The target is a DUF7344 domain-containing protein from Natronococcus.

Target sequence: MSDEVSRALSRALRRQVLSTLLEHEDGIDLDSLADENPVVASQWEQNQIELYHSHLPKLDDLGFIHWKPETQRIERGERFDEIRAVLDTPDVGDDDSFSSPTSLVFP

Starting minibinder sequence: NNEEEISPEDYIEAVRLEVRIQRIIKRIKKERRITIYQLARILRYLRRIRRVSKSEEARFFIRVVLKFLVEVLEKAAAAQ

Predicted starting complex, target first:
Amino acid sequence: MSDEVSRALSRALRRQVLSTLLEHEDGIDLDSLADENPVVASQWEQNQIELYHSHLPKLDDLGFIHWKPETQRIERGERFDEIRAVLDTPDVGDDDSFSSPTSLVFP
Amino acid sequence: NNEEEISPEDYIEAVRLEVRIQRIIKRIKKERRITIYQLARILRYLRRIRRVSKSEEARFFIRVVLKFLVEVLEKAAAAQ
Repeated sequence: MSDEVSRALSRALRRQVLSTLLEHEDGIDLDSLADENPVVASQWEQNQIELYHSHLPKLDDLGFIHWKPETQRIERGERFDEIRAVLDTPDVGDDDSFSSPTSLVFP
Repeated sequence: NNEEEISPEDYIEAVRLEVRIQRIIKRIKKERRITIYQLARILRYLRRIRRVSKSEEARFFIRVVLKFLVEVLEKAAAAQ
């Protein structure tokens, strides 16, 4: 794992941005990222400031994302595959089927 | 744990477990449904993160995910 990848992954908010992008090949806007990631949504006002002024510019400078602040758009950068190589592992032994007879629905 | 050095293997393990948890959470939110298996998997992964990482950021992640699970279960119970 490169020093730059290690630095990118050293903060929880940066990890959550990158992990969410694993599931969004075409990118995501900042509000949608918060809607699906409870870590980002927690303390949203403070996290929004840190993302906008520190974390997203840093990930962009490193080439892991493309950050478009005018539209609040986050897309995978040219070096995103280095992040994927570290983060994206198979879920061996995990059950992702919804064949379970017991589930709870919520509004 | 920041006070006692975390091994690179344990750090990467914890980071990968965060990714697995987030994928499950995304499905729960999209489907507005949680299964017993999803709940058990998230709790198992959180226990593993707590065991291998003592950092403040790991504790924060665990707290937020547990709060999310409580909120989901409370909403489900209220809908009964």

All structures and binding outcomes described here are computed predictions; none has been measured.

## Trial 1: p.Lys26Arg

The swap p.Lys26Arg, in binder helix 1, improves predicted binding over the starting design and becomes the reference, the design on which the next trial builds. Arginine keeps the salt bridge to target Glu36, gives up a hydrogen bond to target His24, and lies against target Glu23. Its broader charged group may suit a spot between two acidic residues.

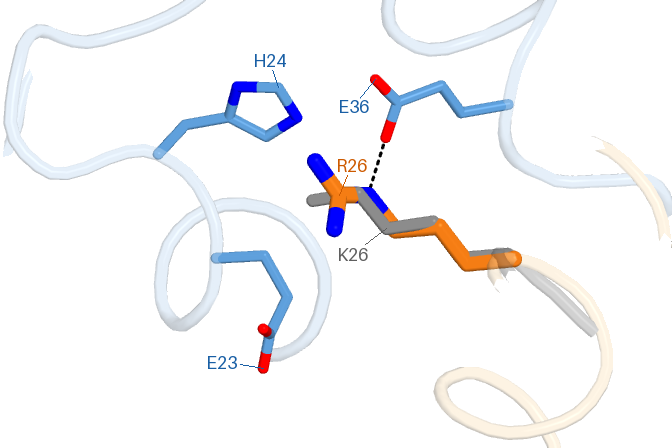
Binder swap p.Lys26Arg, with the old side chain in gray, the new one in orange, and target Glu23, His24 and Glu36 in blue. Throughout, dashed lines are the polar contacts of just the one model drawn; some don't hold up in repeat predictions, and the text doesn't count them.

## Trial 2: p.Tyr45Phe

Predicted binding is unchanged by p.Tyr45Phe in helix 2, so the reference stays. Removing the hydroxyl removes a hydrogen bond to target Asp94 and leaves the ring without a lasting partner, which suggests that this bond contributes little.

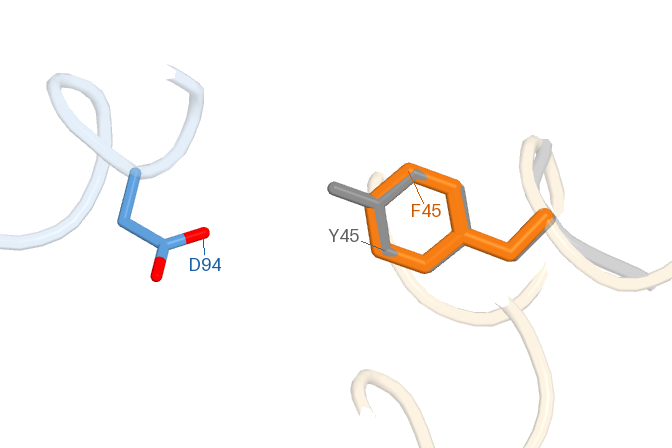
Binder swap p.Tyr45Phe beside target Asp94.

## Trial 3: p.Arg23His

With p.Arg23His in helix 1, predicted affinity is about the same, and the swap is not kept. Arginine forms salt bridges with target Glu23 and Asp88. Histidine instead touches target Leu22 and hydrogen-bonds to the target's Glu23 and Ser19 backbone, while binder Arg26 picks up a salt bridge to that glutamate. The new contacts may offset the lost ones.

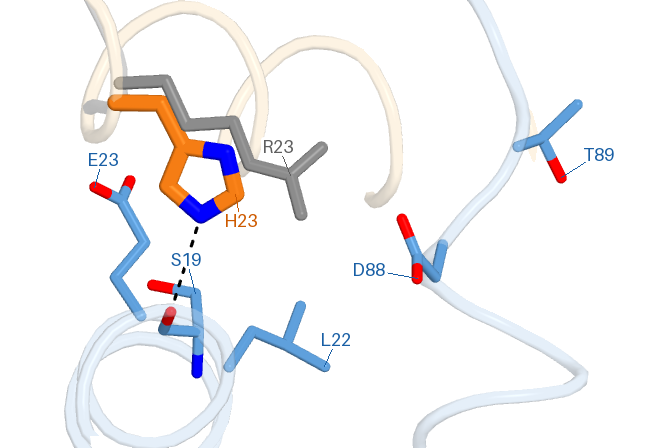
Binder swap p.Arg23His among target Ser19, Leu22, Glu23 and Asp88.

## Trial 4: p.Arg33Lys/p.Val72Ile

The pair p.Arg33Lys/p.Val72Ile, in the binder's strand and helix 3, leaves predicted binding unchanged and is set aside. Position 33 shifts its contact from target Ser103 to Val105, and isoleucine meets target Phe106 as valine does. Both swaps preserve side-chain character, which probably explains the tolerance.

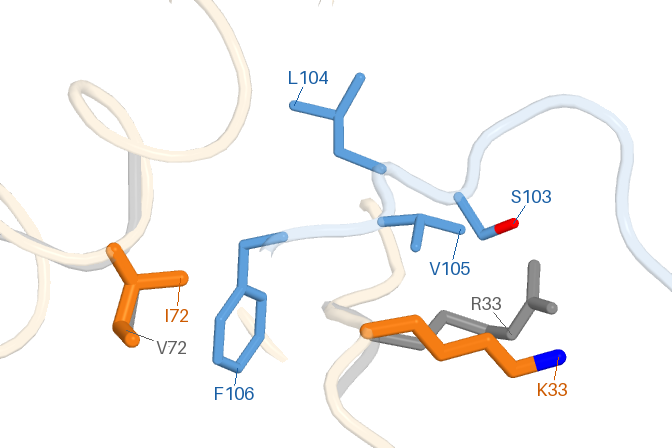
Binder swaps p.Arg33Lys/p.Val72Ile along target Ser103, Leu104, Val105 and Phe106.

## Trial 5: p.Arg16Gln

In helix 1, p.Arg16Gln brings neither a predicted gain nor a loss, and arginine stays. Both side chains hydrogen-bond to the backbone of target Val86 and rest against target Thr89. A neutral donor can serve a backbone carbonyl, so the charge appears dispensable.

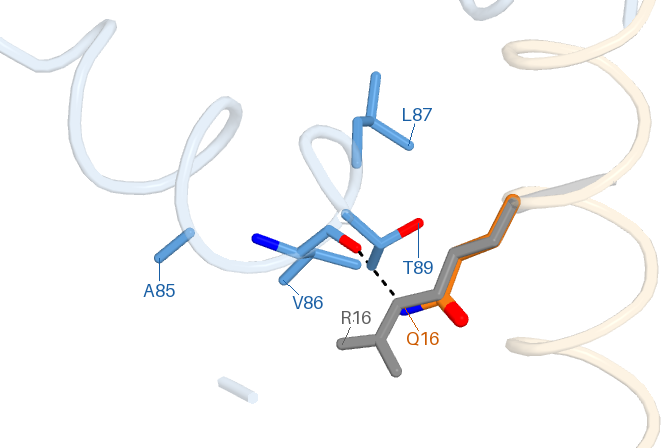
Binder swap p.Arg16Gln near target Val86 and Thr89.

## Trial 6: p.Arg32Trp/p.Phe60Val/p.Ala76Leu

The design carrying p.Arg32Trp/p.Phe60Val/p.Ala76Leu is expected to be a weaker binder and is dropped. Loop position 32 loses its backbone hydrogen bond with target Phe106. In helix 3, valine lacks phenylalanine's light contact with target Val39, Ser42 and Gln43, and leucine only grazes target Phe106 where alanine sits against target Leu104. A looser hold on the target's C-terminal strand is a plausible cause, but no single swap can be blamed.

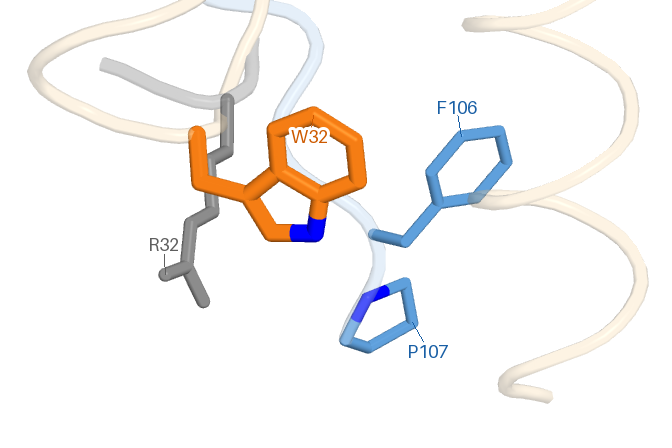
Binder swap p.Arg32Trp beside target Phe106 and Pro107.

## Trial 7: p.Lys75Met

Predicted affinity holds level with p.Lys75Met in helix 3, and the reference keeps lysine. Either residue lies against target Phe106, suggesting that the ring is content with a long, flexible neighbour, charged or not.

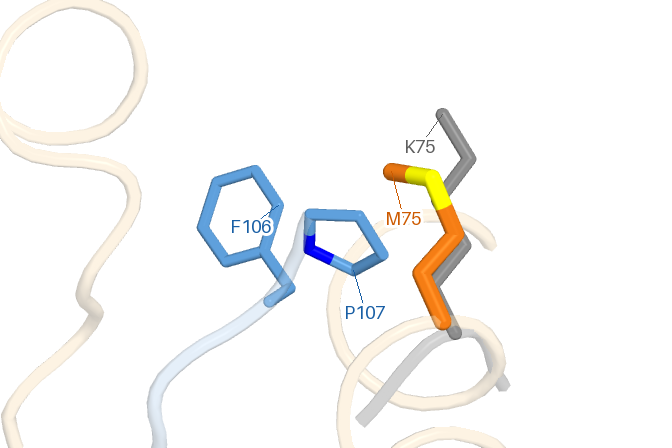
Binder swap p.Lys75Met with target Phe106 and Pro107.

## Trial 8: p.Val15Ile/p.Gln22Asn

Two helix 1 swaps, p.Val15Ile/p.Gln22Asn, give a predicted gain, and both enter the reference. Isoleucine contacts target Arg15, as valine does. The shorter asparagine retains glutamine's hydrogen bond to target Gln16 and adds one to target Ser19. A better-placed amide or the extra nonpolar bulk could be responsible; this trial cannot separate them.

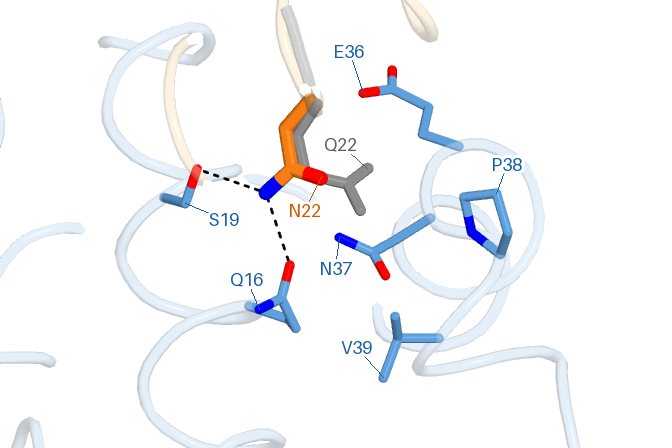
Binder swap p.Gln22Asn with target Gln16, Ser19 and Glu36 through Val39.

## Trial 9: p.Arg16His/p.Glu18Lys/p.Gln80Asn

After p.Arg16His/p.Glu18Lys/p.Gln80Asn, predicted binding is greatly reduced, and the reference stands. The binder cannot be placed reliably, so only the old contacts offer clues. In helix 1, binder Arg16 bonds to the backbone of target Val86, and binder Glu18 pairs with target Arg15 and hydrogen-bonds to target Gln16. The binder's terminal Gln80 hardly reaches the target. Repulsion between the new lysine and target Arg15 is a likely contributor, though that swap is not tested alone.

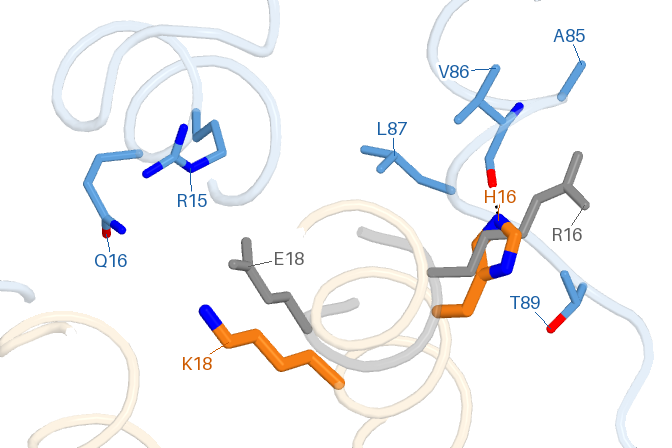
Binder swaps p.Arg16His/p.Glu18Lys with target Arg15, Gln16, Val86 and Thr89.

## Trial 10: p.Tyr11Leu

Early in helix 1, p.Tyr11Leu lowers predicted affinity and is not carried forward. Tyrosine hydrogen-bonds to the backbone of target Leu9, whereas leucine only brushes target Met1 and Leu9. The position seems to need tyrosine's reach, its hydroxyl, or both.

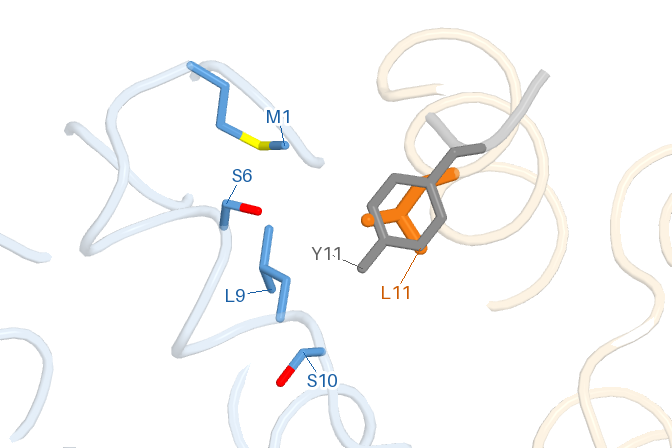
Binder swap p.Tyr11Leu near target Met1, Ser6, Leu9 and Ser10.

## Trial 11: p.Val19Ile/p.Arg47Phe/p.Glu57Ser

Combining p.Val19Ile/p.Arg47Phe/p.Glu57Ser, one swap per helix, produces a large predicted loss, and none is kept. Isoleucine still meets target Leu87 and adds target Ser19, while position 47 has no stable target contact before or after. Binder Glu57 forms salt bridges with target Arg11 and Arg15; serine hydrogen-bonds to the latter but cannot pair charges. That probably matters, although the other swaps may contribute, and binder Asn22 also loses its bond to target Ser19.

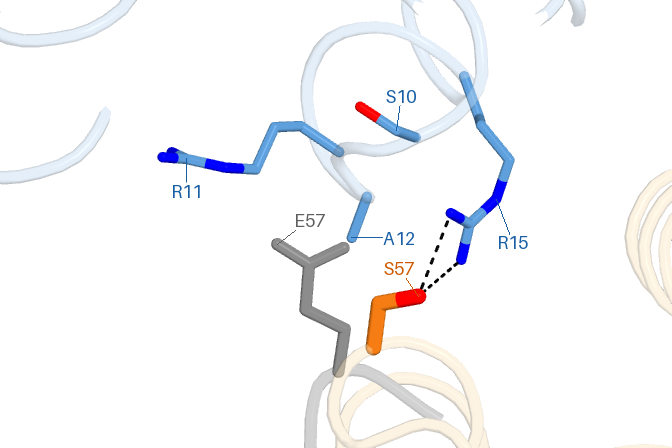
Binder swap p.Glu57Ser with target Arg11, Ala12 and Arg15.

## Trial 12: p.Tyr11Ala/p.Glu57Lys

With p.Tyr11Ala/p.Glu57Lys, predicted affinity is far lower, and the pair is discarded. No dependable bound arrangement emerges. Alanine cannot make tyrosine's hydrogen bond to target Leu9, and lysine would bring a positive charge up to target Arg11 and Arg15. Both changes plausibly hurt, in unknown proportions.

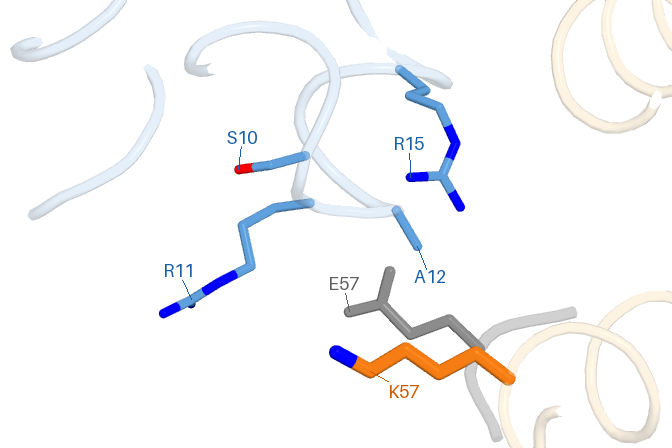
Binder swap p.Glu57Lys with target Arg11, Ala12 and Arg15.

## Trial 13: p.Glu57Val

On its own, p.Glu57Val in helix 3 reduces predicted binding, so glutamate stays. The salt bridges to target Arg11 and Arg15 disappear, along with a hydrogen bond to the backbone of target Ala12, and valine makes only glancing contact. This isolates position 57 and suggests that the basic patch prefers an acidic partner, consistent with the serine and lysine trials.

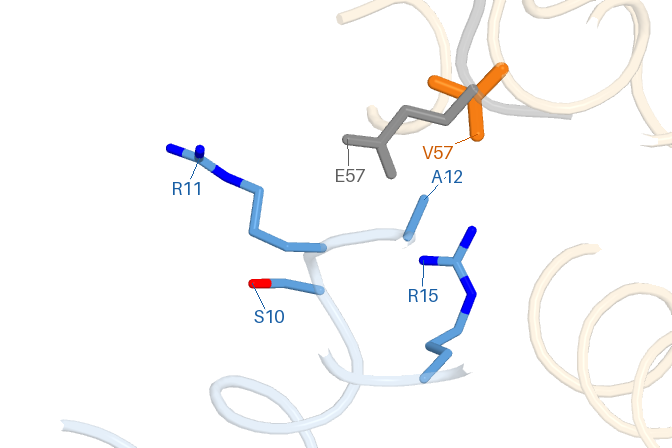
Binder swap p.Glu57Val beside target Arg11, Ala12 and Arg15.

## Trial 14: p.Arg32Glu

Reversing a loop charge with p.Arg32Glu leaves predicted binding unchanged, and the reference keeps arginine. The hydrogen bond with target Phe106 runs from backbone to backbone and survives the swap, which probably explains why charge matters little here.

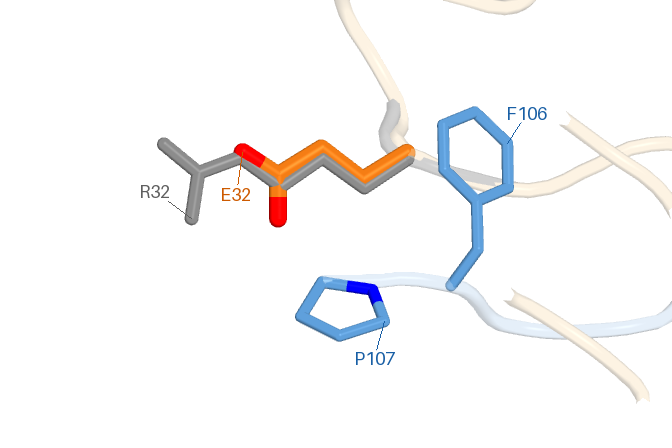
Binder swap p.Arg32Glu next to target Phe106 and Pro107.

## Trial 15: p.Ala14Leu/p.Ile15Phe/p.Lys29Arg

The helix 1 variant p.Ala14Leu/p.Ile15Phe/p.Lys29Arg is expected to be a stronger binder and becomes the reference. Where isoleucine touches only target Arg15, phenylalanine also reaches target Leu9, Leu18, Ser19, Ile83, Val86 and Leu87, a largely hydrophobic pocket. Binder Leu14 gains a contact with target Arg15 that alanine lacks. Binder Arg29 hydrogen-bonds to the backbone of target Asp35, as lysine does, and also to that of Glu36. Filling the pocket is an attractive explanation, but this trial alone cannot divide the credit.

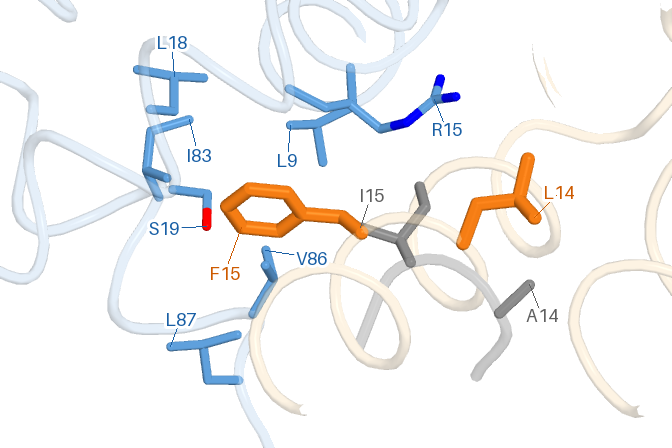
Binder swaps p.Ala14Leu/p.Ile15Phe among target Leu9, Arg15, Leu18, Ser19, Ile83, Val86 and Leu87.

## Trial 16: p.Phe15Ile/p.Arg26Lys

Restoring two earlier helix 1 residues with p.Phe15Ile/p.Arg26Lys causes a large predicted loss, so the reference holds. Isoleucine reaches target Leu9, Arg15 and Leu87 but misses the rest of the pocket. Lysine keeps the salt bridge to target Glu36 but leaves target Glu23. Poorer pocket filling probably adds to the disadvantage of lysine seen in trial 1.

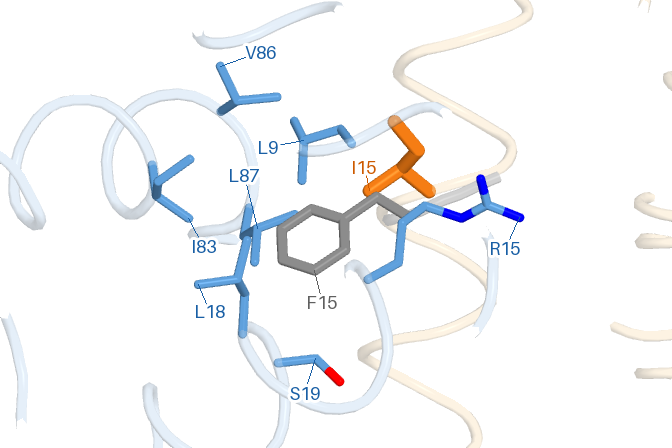
Binder swap p.Phe15Ile with target residues including Leu9, Arg15, Leu18 and Leu87.

## Trial 17: p.Phe15Val

The single swap p.Phe15Val sharply lowers predicted affinity and is rejected. Of the pocket residues, valine touches only target Arg15 and Leu87, and neighbouring binder residues Leu14, Arg16 and Glu18 each lose a packing contact. With nothing else swapped, the result points to phenylalanine itself, whose large ring likely anchors helix 1.

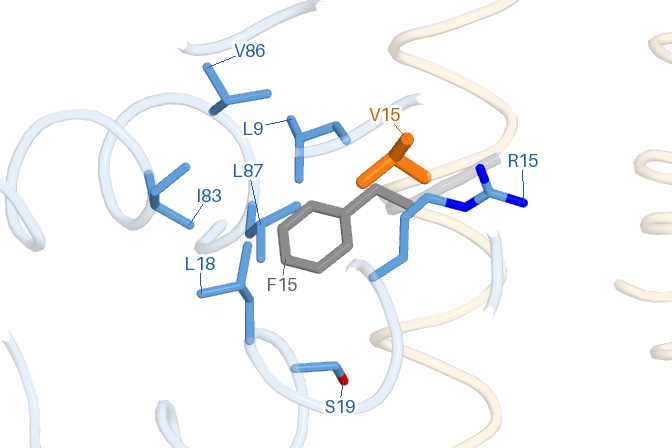
Binder swap p.Phe15Val with target residues including Arg15, Ile83, Val86 and Leu87.

## Trial 18: p.Leu14Ile/p.Arg41Ala/p.Val64His

Predicted binding is unchanged with p.Leu14Ile/p.Arg41Ala/p.Val64His, and the swaps are not adopted. In helix 1, isoleucine only skims target Arg15, which leucine lies against. In helix 2, alanine loses arginine's contact with target Gly93. In helix 3, histidine keeps valine's contact with target Pro38 but not Val39. These contacts appear secondary, though opposing effects could cancel.

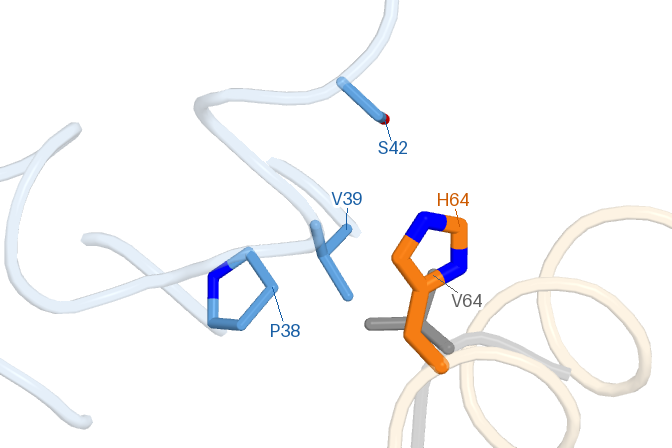
Binder swap p.Val64His near target Pro38, Val39 and Ser42.

## The resulting design

The best design overall is the reference from trial 15, with predicted binding greatly improved over the start. It carries p.Ala14Leu/p.Val15Phe/p.Gln22Asn/p.Lys26Arg/p.Lys29Arg, and its interface is modelled with confidence.

Final sequence: NNEEEISPEDYIELFRLEVRINRIIRRIRKERRITIYQLARILRYLRRIRRVSKSEEARFFIRVVLKFLVEVLEKAAAAQ

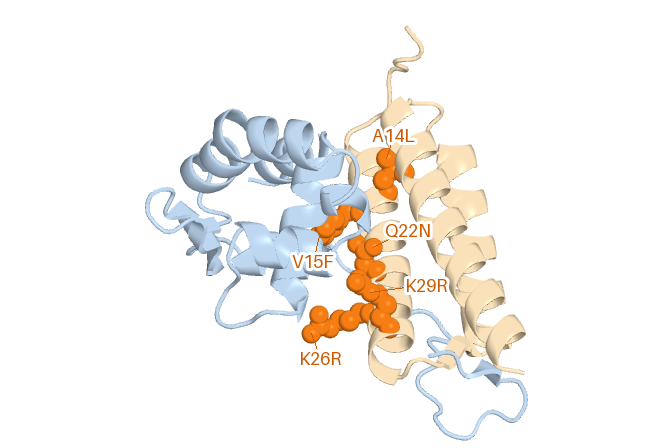
The whole final complex, with the target in pale blue, the binder in pale orange, and side chains that differ from the start as orange spheres.

## What this target wants

The predictions favor an interface led by binder helix 1, with phenylalanine at position 15 filling the hydrophobic pocket around target Leu9, Leu18, Ile83, Val86 and Leu87. They also favor tyrosine over leucine at binder position 11, arginine over lysine at 26 between target Glu23 and Glu36, and glutamate at binder position 57 facing the patch around target Arg11.

Other preferences rest on combined swaps and are less certain: binder Glu18 opposite target Arg15, binder Asn22 bridging target Gln16 and Ser19, and binder Leu14 and Arg29. Backbone pairing of binder residues 32, 34 and 36 with the target's C-terminal stretch also looks worth preserving. The single swaps tried at binder positions 16, 23, 32, 45 and 75 are tolerated without predicted gain.

The predictions argue against small branched side chains at binder position 15, shortening the side chain at 11 and removing the acid at 57. More tentatively, they disfavor positive charge at 18 or 57 and changes that loosen the hold on target Leu104 and Phe106.